# Reviewing a nanobody against a gammaproteobacterial cupin

The surface covered here is a set of β-strands and adjoining loops on a cupin from Gammaproteobacteria, whose sequence may represent one domain of the protein. The binder is a nanobody (VHH). All structures and binding effects below are computed, and none has been measured.

Target sequence: MKNFYFCKILSLLVLIVWSGQLYAADAPLNTTFELPAMLQGQEMRIVEVNLAPGQASSPHRHNAHVYVYVLQGEVEMQVRGGPIRRLKVGDTFYELPDDIHQVSRNVSTSAPAKFLVHMIKKAGEPATVPVP

Starting nanobody: QVQLVESGGGLVQAGGSLKVSCAASGRTFIVLVMAWFRQAPGKEREFVSGIFINGGTNYADSVKGRFTISRDNTKNTVSLQMDSLKPEDTAVYYCAALVVFLPLRYSSLAGVYWGQGTQVTVSS

Residues are numbered sequentially along each chain, not by an antibody scheme. Each trial makes one or more replacements in the parent sequence, the best design up to that point, and is compared with it.

## Trial 1: I30L + V112S

Binder Ile30 in CDR1 and Val112 in CDR3 have no assignable contacts, because the starting nanobody cannot be placed reliably on the target. The pair of replacements is expected to hurt binding and is dropped. Placement remains uncertain, and neither change can be blamed individually.

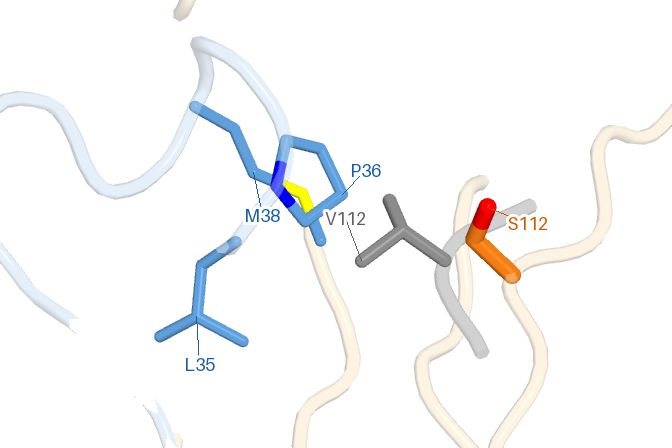
V112S near target Leu35, Pro36 and Met38, with the old side chain gray, the new one orange and target residues blue. The close-ups each come from a single predicted structure, whose polar contacts are dashed; a bond that most other predictions lack is treated as absent in the text.

## Trial 2: Y106L

Leucine replaces CDR3 Tyr106, whose partners are likewise unknown. The change is predicted to be neutral and is not kept. The variant still lacks a trustworthy binding mode to interpret.

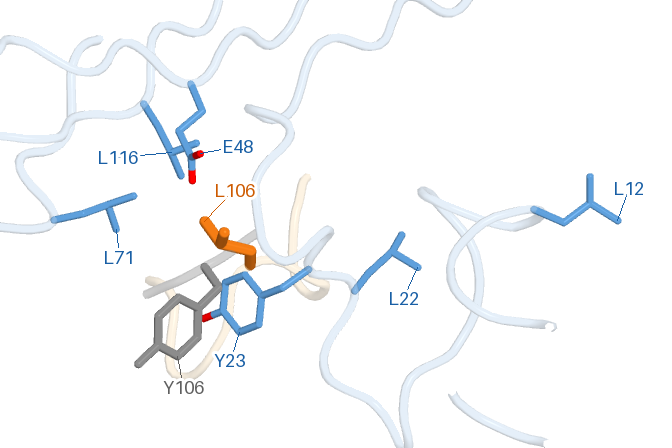
Y106L with target residues including Glu48, Leu71 and Leu116.

## Trial 3: A97F

Ala97, at the base of CDR3 in the still unplaced binder, becomes a bulky phenylalanine. This variant is predicted to bind more tightly and becomes the parent sequence. The binder now has a credible placement, yet Phe97 makes no consistent target contact. It may act indirectly by supporting the loop.

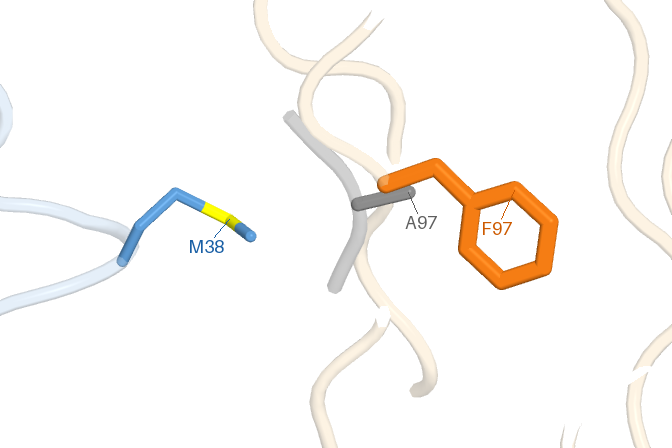
A97F beside target Met38.

## Trial 4: F52Y

In CDR2, Phe52 rests against target Leu39, His65 and Ile120. Adding a hydroxyl is expected to make no real difference to binding, so the parent sequence stands. Tyr52 keeps His65 and Ile120 but not Leu39, suggesting that the shared ring does most of the work.

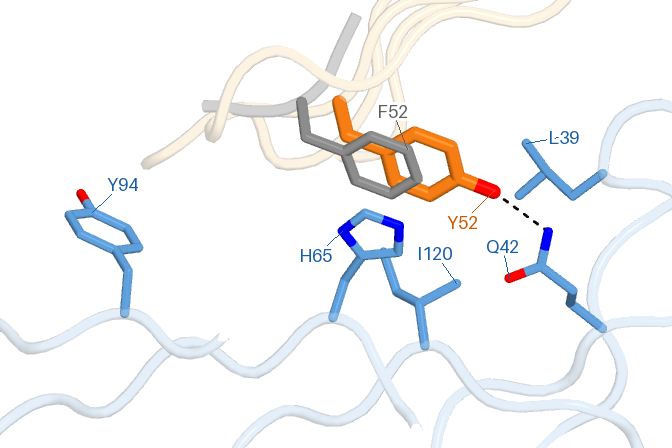
F52Y among target Leu39, His65 and Ile120.

## Trial 5: L109P

CDR3 Leu109 lies against Lys8 and Ile9, near the target's N-terminus. Proline here is predicted to diminish binding and is set aside. The binder can no longer be placed with confidence. In this parent sequence, the loop may depend on those contacts or on backbone freedom that proline removes.

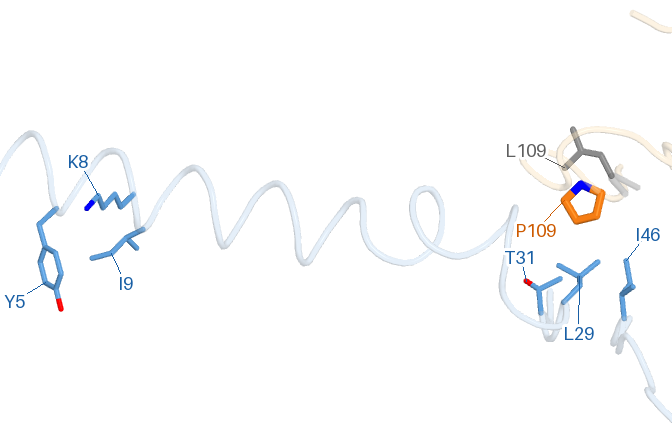
L109P with target residues including Lys8, Ile9, Leu29 and Ile46.

## Trial 6: L98M

Leu98 of CDR3 nestles among target Phe33, Leu35, Met44 and Ile120. The methionine variant is a far poorer predicted binder and is discarded. No dependable binding mode survives. Both side chains are hydrophobic, so this cluster probably favors leucine's branched shape over a longer, more flexible chain.

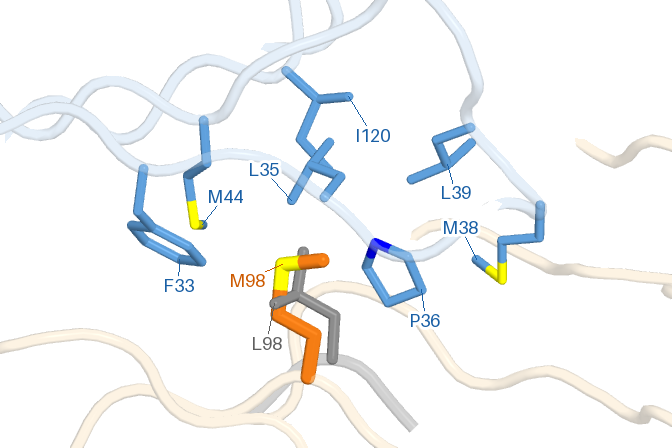
L98M amid target Phe33, Leu35, Met38, Met44 and Ile120.

## Trial 7: A96G

Ala96, at the start of CDR3, only grazes target Met38. Removing its methyl group leaves predicted binding about level, and the replacement is not retained. Gly96 still brushes Met38, while the binder shifts and its Val33 loses contact with that methionine. The methyl seems to contribute little.

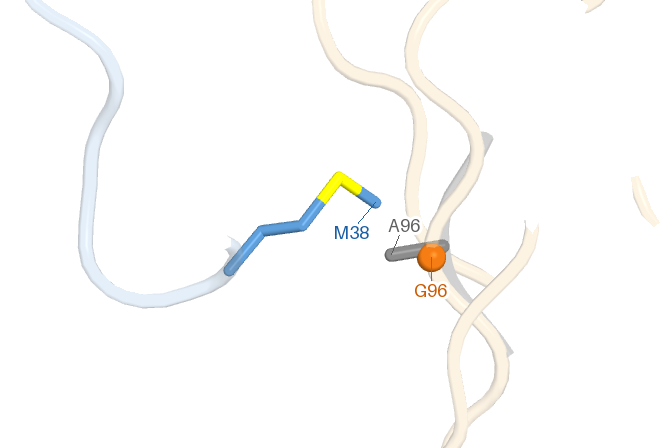
A96G next to target Met38.

## Trial 8: R105Q

CDR3 Arg105 has no lasting partner on the target. Glutamine is predicted to be neutral, and the parent sequence keeps arginine. Although the binder moves, Gln105 finds no partner either, so the charge here appears unimportant.

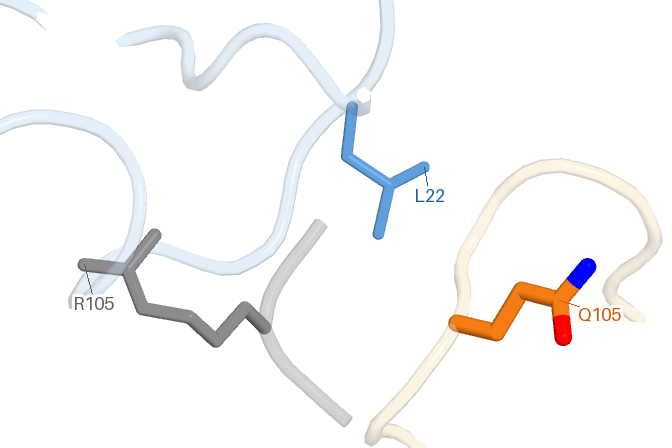
R105Q near target Leu22, with the old binder laid onto the new pose.

## Trial 9: F52H + G111W

Binder Phe52 contacts target Leu39, His65 and Ile120, while CDR3 Gly111 just reaches target Tyr5. The double variant is predicted to bind more weakly and is dropped. Its position on the target becomes uncertain. Histidine may be too polar for the patch, or tryptophan too large for a glycine site, but the trial cannot separate these.

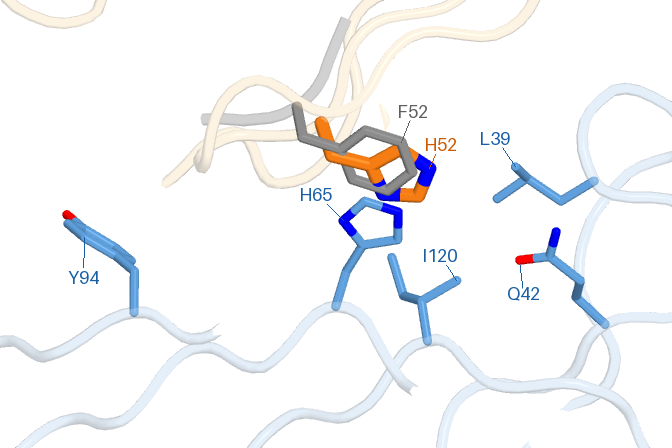
F52H with target Leu39, His65 and Ile120.

## Trial 10: I30T

Ile30 in CDR1 leans on target Tyr67. Threonine is expected to help binding and enters the parent sequence. Thr30 keeps the Tyr67 contact; elsewhere, binder Val33 gains target Leu39 and binder Pro103 loses target Leu71. A smaller branched side chain may let CDR1 settle better, though the contacts do not clearly explain the gain.

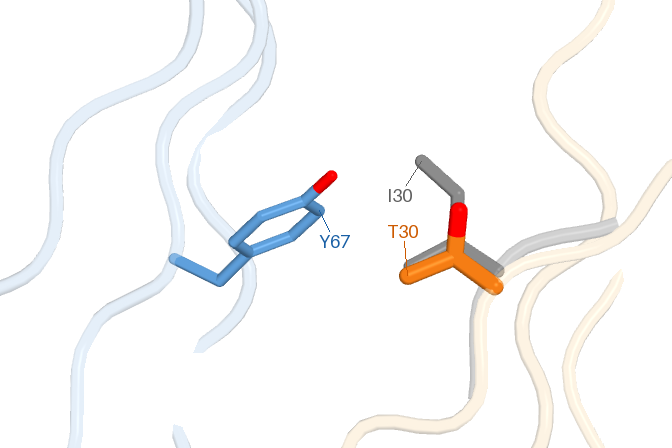
I30T against target Tyr67.

## Trial 11: F52Y + Y106R

Binder Phe52 now sits against target His65 and Ile120, and Tyr106 makes glancing contact with target Ile9. Together the replacements are predicted to boost binding, and both are carried forward. Tyr52 preserves the ring's contacts, while Arg106 has no stable partner in this model. The neutral F52Y of trial 4 hints that arginine matters, but that trial used a different parent sequence, so the credit stays with the pair.

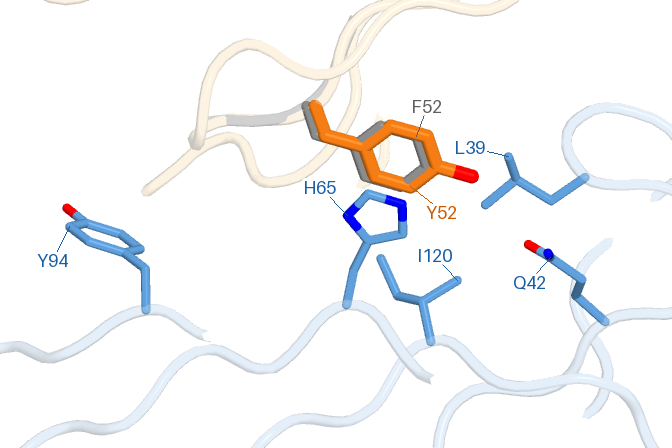
F52Y with target residues including His65, Tyr94 and Ile120.

## Trial 12: A110V

CDR3 Ala110 touches target Phe33. Enlarging it to valine is predicted to be deleterious, so alanine stays. Val110 reaches both Phe33 and Met44, and the binder shifts, bringing its Leu32 onto target Ile120 and its Pro103 onto target Leu71. Despite these added contacts, the extra bulk may push the binder out of a better fit.

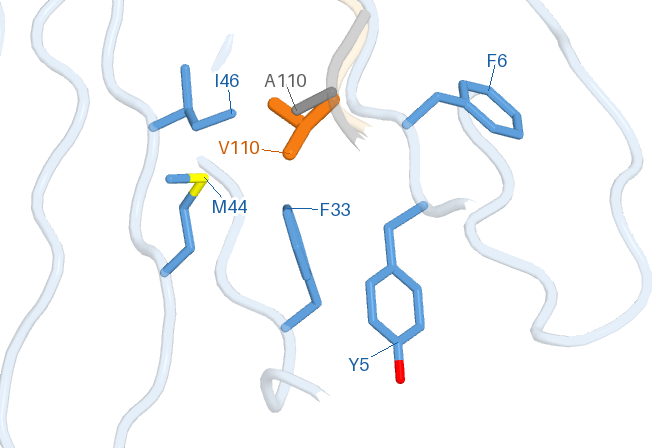
A110V near target Phe33, Met44 and Ile46, with the old binder laid onto the new pose.

## Trial 13: V100T

Val100 in CDR3 fits against target Met44 and His118. Threonine is expected to hurt binding severely and is not adopted. The model loses any reliable placement. Since the two side chains have nearly the same shape, the likely cost is burying a hydroxyl where a methyl group sat.

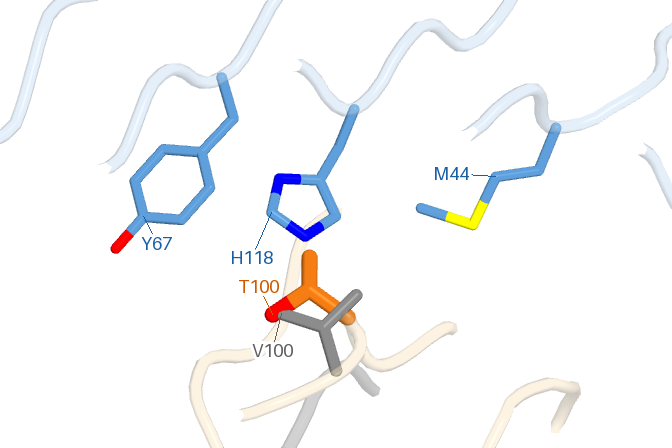
V100T with target Met44, Tyr67 and His118, the variant laid onto the earlier design's pose.

## Trial 14: T28S

CDR1 Thr28 makes no regular contact with the target. Predicted binding is essentially unchanged with serine, which is not kept. Ser28 also stays clear, consistent with a tolerant position. Elsewhere, binder Leu109 gains target Ile46 and binder Ala96 loses target Met38.

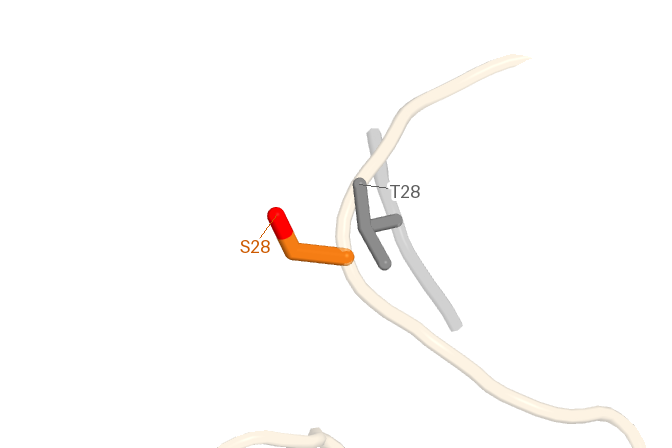
T28S, with no target residue close enough to be drawn.

## Trial 15: Y52R

The ring of binder Tyr52 lies against target His65 and Ile120. With arginine there, the nanobody is predicted to bind far more weakly, and tyrosine is retained. Arg52 touches His65 and hydrogen-bonds to it, but gives up Ile120. Binder Val33 and Leu98 also lose target Met38, and framework Phe37 loses target Ala37. The hydrogen bond apparently cannot repay this loss of nonpolar packing.

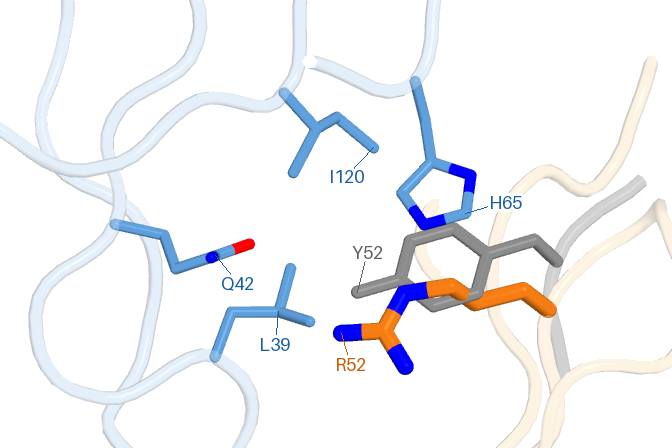
Y52R near target Leu39, Gln42, His65 and Ile120.

## Trial 16: L109P

In the current parent sequence, CDR3 Leu109 has no persistent target contact. The proline variant is a better predicted binder and is kept. Pro109 settles against target Leu29 and Ile46. The same replacement was predicted to hurt in trial 5, before I30T, F52Y and Y106R, when leucine still had partners. Now there is probably little to lose, and the rigid ring may hold the loop against a nonpolar patch.

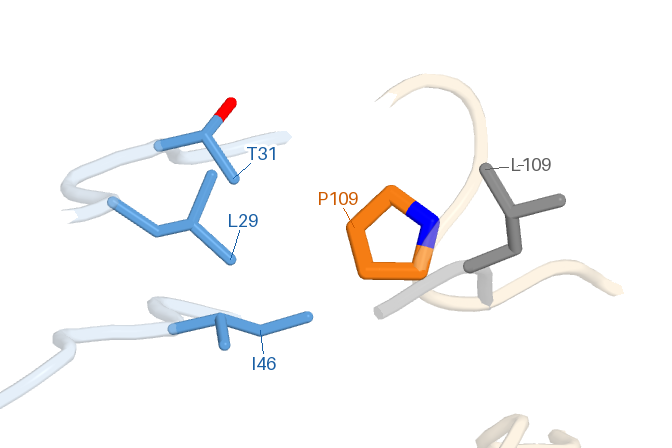
L109P beside target Leu29, Thr31 and Ile46.

## The resulting design

The best design carries I30T + F52Y + A97F + Y106R + L109P. It is a far better predicted binder than the starting nanobody, although its modelled interface is only moderately confident.

Final sequence: QVQLVESGGGLVQAGGSLKVSCAASGRTFTVLVMAWFRQAPGKEREFVSGIYINGGTNYADSVKGRFTISRDNTKNTVSLQMDSLKPEDTAVYYCAFLVVFLPLRRSSPAGVYWGQGTQVTVSS

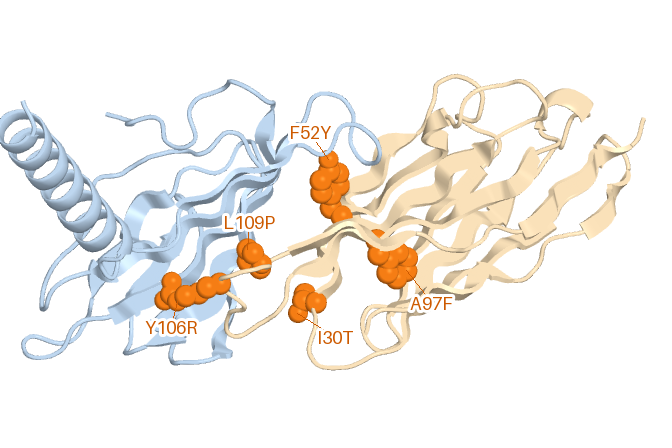
The whole final complex, with the target pale blue, the binder pale orange and side chains that differ from the start as orange spheres.

## What this target wants from a binder

The predictions favor a closely fitted, mostly nonpolar CDR3. Binder Leu98 meets target Leu35, Met38, Met44 and Ile120, while Val100 covers target His118; both do best as branched hydrophobic residues. Position 110 favors a small alanine against target Phe33 and Met44. Binder Leu102 and Pro103 contact target Tyr69, and Leu104 contacts target Leu116. Phe97 appears to help indirectly, and proline suits position 109 only in the later background.

Outside CDR3, the models favor phenylalanine or tyrosine at 52, facing target His65 and Ile120, and threonine at 30 against target Tyr67, which binder Leu32 and Ile53 also touch. The target's Ala37–Leu39 loop is covered by nonpolar binder residues, including Val33, Val112 and framework Phe37 and Trp114. Binder Arg106 forms a salt bridge with target Glu48 in the final model, though its separate value is untested.

The predictions argue against methionine at 98, a hydroxyl at 100, extra bulk at 110 and arginine at 52, while positions 28, 96 and 105 tolerate the modest replacements tried. Overall, they favor preserving the hydrophobic fit over adding contacts or a hydrogen bond at its expense.